# A minibinder against a Ruminococcus DUF4440 domain-containing protein

Target, a DUF4440 domain-containing protein from Ruminococcus: MLWREQKTNGMIYPESSEESAVLKAFETMQQAMIDKDMDTLDKVIKAGTIFTHMSGKQQTKAEYFAEIKNGTLNYYGYHIADLFISVDEDHAVLTCTTTLDANVYGFSGSWDLHTNAYFEKTNGEWIYCNNQER

Starting minibinder: GILMSKKVKVAGNEYSLFVIDENGKKFVEIEKGKEETIKIELGSDFREILKDFVKDEKELDELIDEIKQIVAETEIPN

A model of the two together, with the target as the first chain:
């Protein structure tokens, strides 16, 4: 390799193929949310996933998908900052600040979220499985 | 039940904001100080309803921004 990128706090660096694959899975998920590509969302999110909100509210995968489909939640863009990825065999965590451009219950805005995204590798693919630290 | 609550200061006035779920219907309850309360269903025109509650336009703009923030924090998973 003619150059080497190093992982630093808050920066995306393609230092390993697994870290790059986890980031790609996360970005595929974000773009599917924007596009309302429910087939892709279904494939990249593990069955039985529970989404936890800042309020402590918990939401099933089906409930979250319903809100995207019915127009309660609408996503228009994202930006990733302060990215950290850690891979341990077939498990990974991605943390970052995600800035989302969205419309929620008719309110348009741009919100910074502290993202905690946990992935597991299934049949060679990184699949999102929760957003709650253990 | 109350999904989230937050105290904020807007133009020197203290507000308490509550996001409430009542059998699948969601509301924001806005308490100004300890005395004035209004409850508005999510999806309503909050600005139109709140302009009779908050007369100062800058205060109203800032209150709407705080309401948007607590709603996003309640409804968007992190």
């Amino acid at each position: 390799m003619l150059w080497r990128e190093q992982k630093t706090n808050g920066m995306i660096y393609p230092e390993s193929s697994e870290e790059s694959a986890v980031l790609k899975a996360f970005e595929t998920m974000q773009q599917a949310m924007i596009d309302k590509d429910m087939d892709t969302l279904d494939k990249v999110i593990k069955a039985g996933t529970i989404f936890t909100h800042m309020s402590g509210k918990q939401q099933t995968k089906a409930e979250y998908f319903a809100e995207i489909k019915n127009g309660t939640l609408n996503y228009y863009g994202y930006h990733i900052a302060d990215l950290f990825i850690s891979v341990d065999e077939d498990h990974a965590v991605l943390t970052c600040t995600t800035t989302l451009d969205a419309n929620v219950y008719g309110f348009s805005g741009s919100w910074d979220l502290h993202t905690n995204a946990y992935f597991e590798k299934t049949n060679g693919e990184w699949i999102y499985c929760n957003n709650q630290e253990r | 039940g109350i999904l989230m609550s937050k105290k904020v200061k807007v133009a020197g006035n203290e507000y308490s904001l509550f996001v409430i779920d009542e059998n699948g219907k969601k509301f924001v309850e806005i308490e100004k100080g300890k005395e004035e309360t209004i409850k508005i269903e999510l999806g309503s025109d909050f600005r139109e309803i709140l302009k009779d509650f908050v007369k100062d336009e800058k205060e109203l703009d800032e209150l709407i921004d705080e309401i948007k923030q607590i709603v996003a924090e309640t409804e968007i998973p992190n």

All structures and binding outcomes described here were computed, and none was measured experimentally.

## The binder's termini and the target's Y105

For binder mutant M4V/E73Y/N78D, predicted binding fell sharply from that of the starting design, the initial baseline. In strand 1, M4 had touched the target's S55, and in helix 2, E73 had rested against target M54. The terminal N78 had also met M54 and hydrogen-bonded to the target backbone at H114 and N116. The mutant could not be placed reliably, and no single replacement could be blamed.

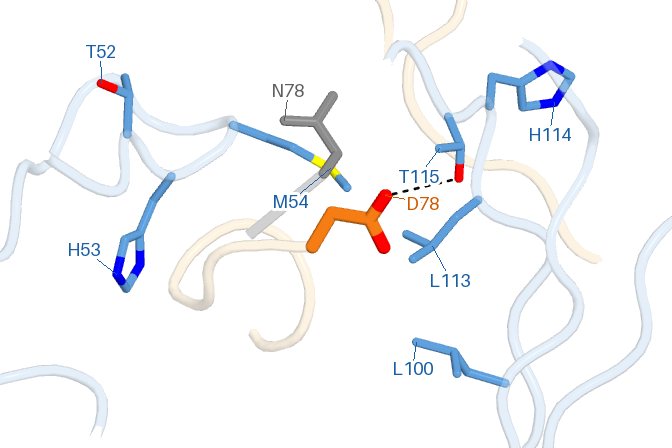
N78D near target M54, L113 and H114, with the old side chain gray, the new one orange and target residues blue. Only one of the repeated predictions is pictured each time, with dashes for its possible hydrogen bonds; only those that persist from model to model count as bonds in the text.

The M4L/L42M mutant was predicted to bind about as well as the baseline, which was retained. L4 still touched the target's S55, and M42, in a binder loop, still lay against target Y105. Leucine and methionine are similarly sized and nonpolar, which probably explained the tolerance.

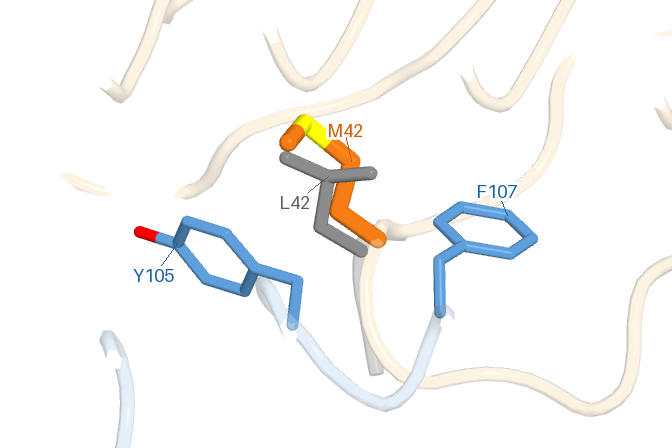
L42M with target Y105 and F107.

## Helix 2 and its neighbors

The computed affinity of F46I/E75D came out far behind the baseline's. F46, in binder helix 1, had leaned on target F107. E75, in helix 2, had formed a salt bridge with target K57 and touched V104 and Y105, while lying near the target's like-charged E67. No dependable pose emerged, though losing an aromatic ring or shortening the acid could each have loosened the fit.

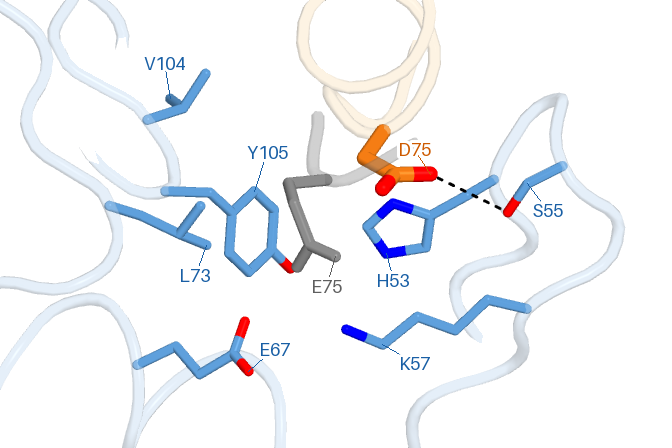
E75D among target K57, E67, V104 and Y105.

With I67M/E75H/I76M, predicted binding went down. The binder's I67, in helix 2, had touched target F107, and I76, in the C-terminal loop, had sat against target V104 and L113. Flexible methionines replaced both branched side chains, and histidine removed the acid that had paired with target K57. The resulting pose was too uncertain to show which mattered.

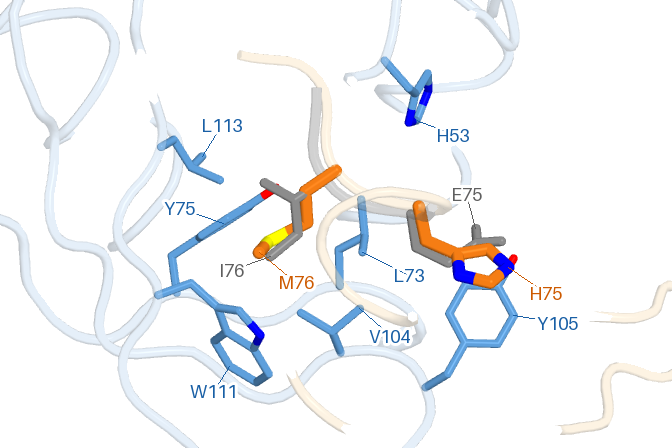
I76M and E75H near target V104, Y105 and L113.

The K68R/E73D mutant was expected to bind roughly as tightly as the baseline and was not adopted. In helix 2, R68 kept the lysine's contact with target F107 and also reached W111, whereas the shorter D73 only grazed target M54. The gain and loss may have canceled, or both may have been minor.

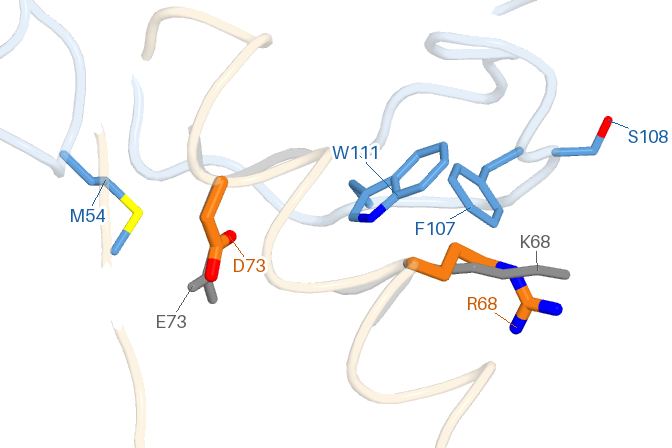
K68R and E73D with target M54, F107 and W111.

The modelled affinity of F27Y/E75Q came out ahead, and this mutant became the baseline. Position 27, in binder strand 3, made no lasting target contact before or after. Q75 stayed against target V104 and Y105, shedding both the salt bridge to K57 and the like-charge pairing with E67. The binder's K26 also gained a hydrogen bond to target Y105. A neutral amide of glutamate's length plausibly kept the fit while relieving repulsion, although a contribution from F27Y could not be excluded.

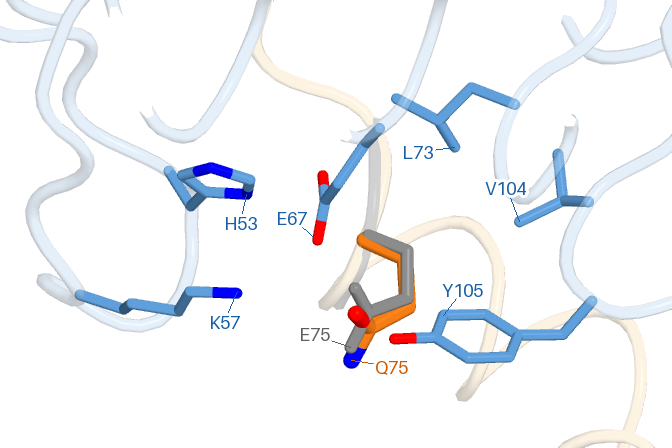
E75Q among target K57, E67, V104 and Y105.

For L3N/F46M/A72S, predicted binding dropped steeply. Each new side chain kept its predecessor's target partner: N3, in strand 1, met K57; M46 met F107; and S72, in helix 2, met W111. The hydrogen bond from binder K26 to target Y105 disappeared. These contacts hardly explained so large a fall, though greater polarity at 3 and 72 or the missing ring at 46 may have weakened packing.

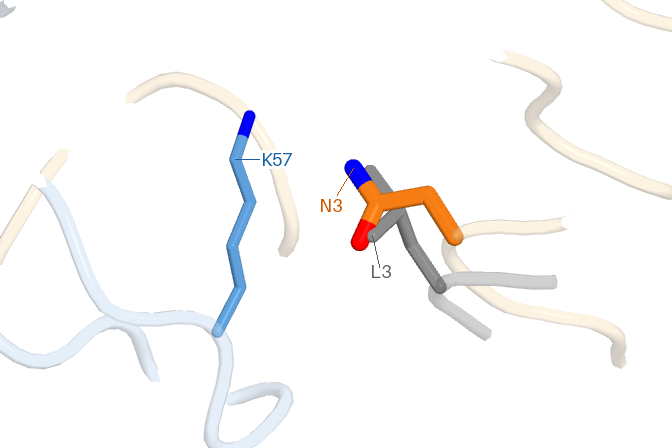
L3N beside target K57.

The I64L/A72F mutant was predicted to bind far more tightly and became the baseline. Position 64, in binder helix 2, remained without a stable target contact. Where A72 had touched only the target's W111, F72 spread across V104, F107, G109 and W111, while binder M4 lost touch with target S55. The ring probably filled a hydrophobic site that alanine had left largely vacant, though it was not tested apart from I64L.

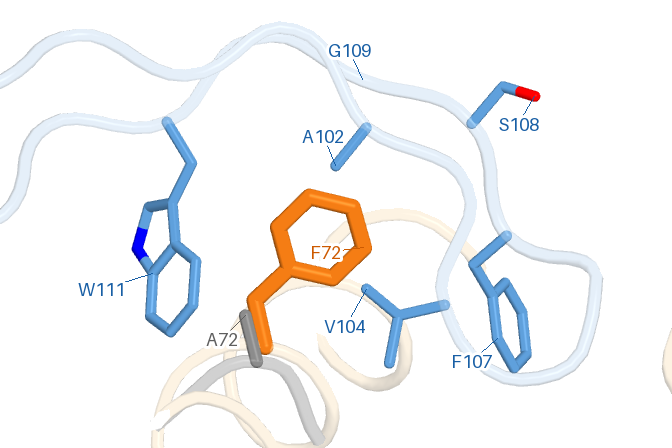
A72F with target V104, F107, G109 and W111.

## The C-terminal loop and its surroundings

The computed affinity of L3Y/P77D lagged far behind the baseline's. Y3 touched target K57, as leucine had. P77, in the binder's C-terminal loop, had nestled against target F51, H53 and Y64; D77 still met F51 and hydrogen-bonded to H53 through its backbone, but lost Y64. Binder T74 gained contact with target S55 but lost its backbone hydrogen bond to H53, and binder N78 lost its bond to target N116. A charge in place of the rigid, nonpolar proline seemed ill suited to this aromatic patch.

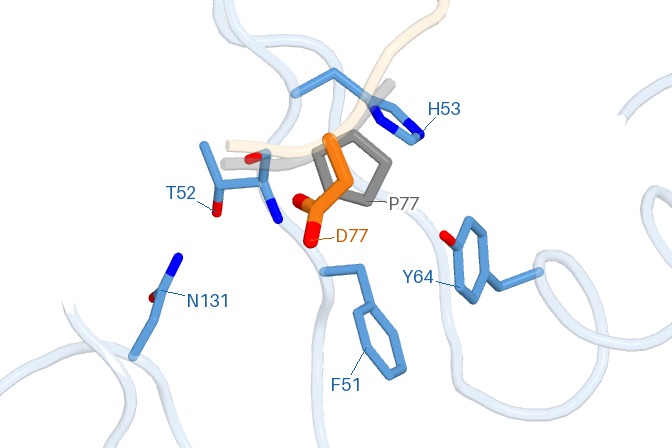
P77D near target F51, H53 and Y64.

With L42V/I76R, predicted binding fell heavily. Binder L42 had rested on target Y105, and I76 on target V104 and L113. Valine shortened the first side chain, and arginine brought a charge to the second's hydrophobic surroundings. Either might have hurt, but the model gave no trustworthy arrangement to inspect.

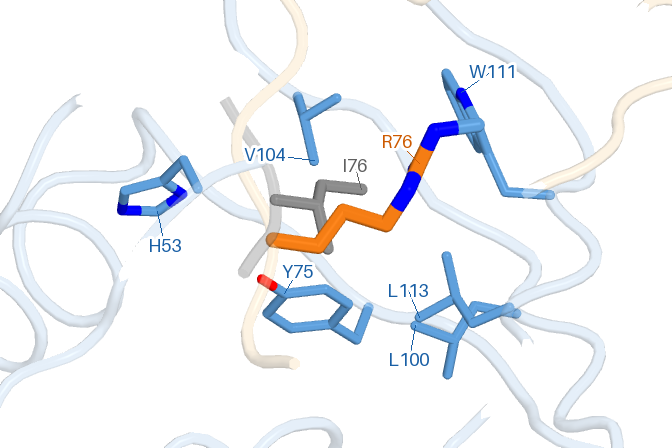
I76R near target V104, W111 and L113.

The G43V/F72W/P77Y mutant was expected to bind much more weakly than the baseline. G43, in a binder loop, had only brushed target Y105, while F72 and P77 had occupied the target's aromatic patches around W111 and F51. Every replacement added bulk, so crowding was possible, but the pose was too doubtful to confirm it.

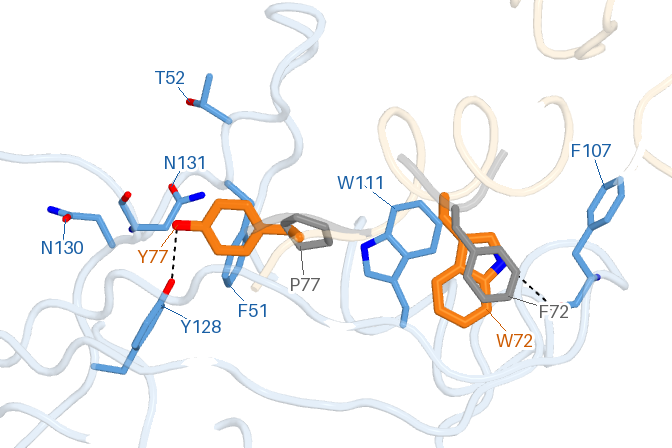
P77Y and F72W with target F51, F107 and W111.

The modelled affinity of A11L/E66K/N78Q exceeded the baseline's, and all three replacements were carried forward. Binder positions 11, in a loop, and 66, in helix 2, had no persistent target contacts in either form. In the baseline, N78 had made a backbone-to-backbone hydrogen bond with target N116; Q78 made one with T52 instead and lay against M54. The longer amide may have seated the terminus better, although the other replacements could have acted indirectly.

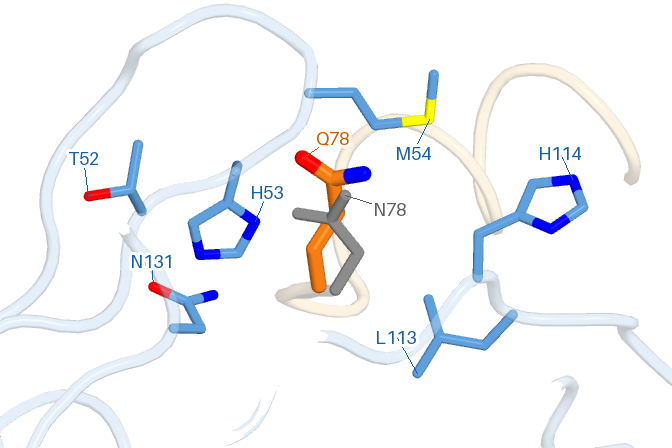
N78Q near target T52, H53 and M54.

For V71I/F72L/P77M, predicted binding declined sharply. V71, in binder helix 2, had touched target F107, and F72 by then covered target A102, V104 and the stretch from F107 to G109, along with W111. The mutant enlarged the valine, removed that aromatic ring and gave up the proline against target F51, H53 and Y64. Its placement was unresolved, leaving the cause open.

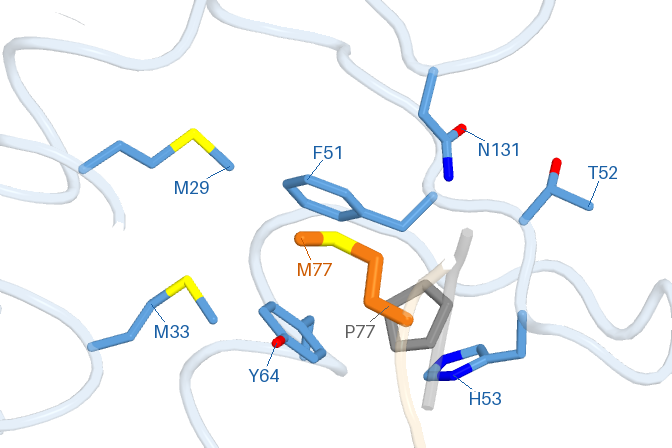
P77M near target F51, H53 and Y64.

## Binder position 73 and the target's M54

The L42E/E73R mutant was predicted to bind far less tightly than the baseline. It put an acid where binder L42 had met target Y105 and reversed the charge of binder E73, which had lain against target M54 and W111. Losing the nonpolar contact at 42 was one plausible cause, but no credible pose was available to check it.

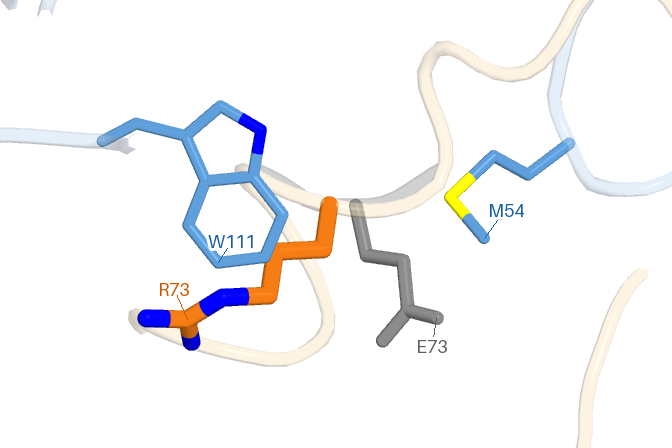
E73R, laid onto the baseline's pose, with target M54 and W111.

The computed affinity of L3K/E73Y came out behind the baseline's. K3 lost the leucine's contact with target K57, perhaps through repulsion between lysines. Binder Y73 kept target M54 and W111, reached S55 and hydrogen-bonded to the M54 backbone, while binder I76 gained a backbone hydrogen bond to target H53. The added contacts brought no net predicted benefit, though K3 might have masked one.

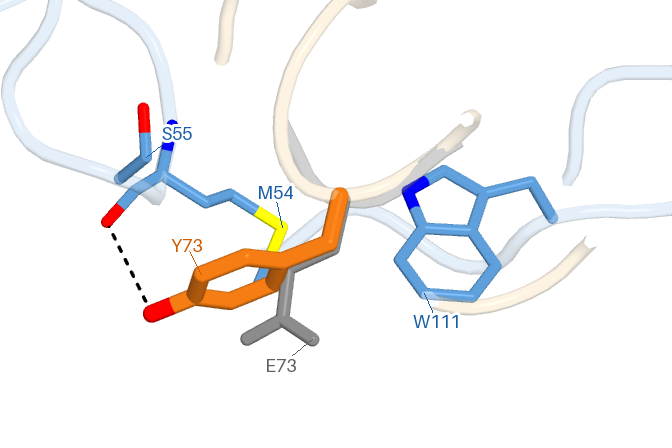
E73Y with target M54, S55 and W111.

With E73F/Q75L, predicted binding went down steeply. Binder E73 had touched target M54 and W111, and Q75 target V104 and Y105. Both became nonpolar, and the complex could no longer be modelled with confidence. These positions may have needed polar tips despite their hydrophobic partners.

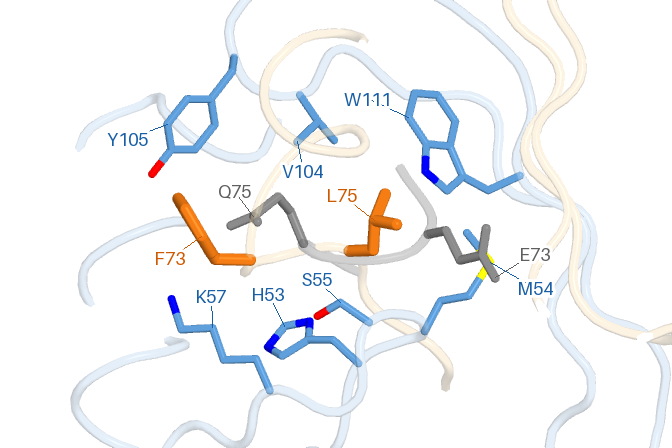
Q75L and E73F near target M54, V104, Y105 and W111.

## The interface as a whole

The best design carried A11L/F27Y/I64L/E66K/A72F/E75Q/N78Q. It had a confidently modelled interface and was predicted to bind far better than the starting design.

Final minibinder: GILMSKKVKVLGNEYSLFVIDENGKKYVEIEKGKEETIKIELGSDFREILKDFVKDEKELDELLDKIKQIVFETQIPQ

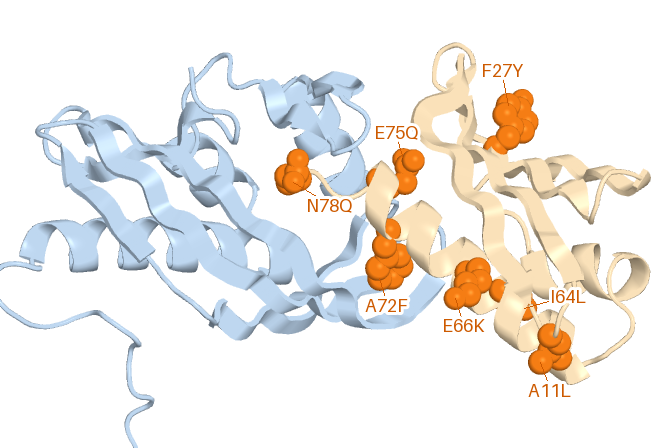
The final complex, with the target pale blue, the binder pale orange and side chains that differ from the start as orange spheres.

The predictions favored a nonpolar core built on helix 2 and the C-terminal loop. Phenylalanine at binder position 72 covered the target surface around V104, F107 and W111, while binder F46, I67, K68 and V71 surrounded target F107. Binder I76 suited target V104, W111 and L113, and P77 suited target F51, H53 and Y64. Leucine or methionine served at binder position 42 against target Y105.

Around that core, the predictions favored neutral glutamine at binder positions 75 and 78, an acid at 73 and leucine at 3, with backbone hydrogen bonds from T74 and Q78 to target H53 and T52. They argued against charges at 42, 76 and 77, smaller or larger substitutes for F72, losing the ring at 46, and aspartate, histidine or leucine at 75. Because every mutant combined replacements, each preference remained an inference.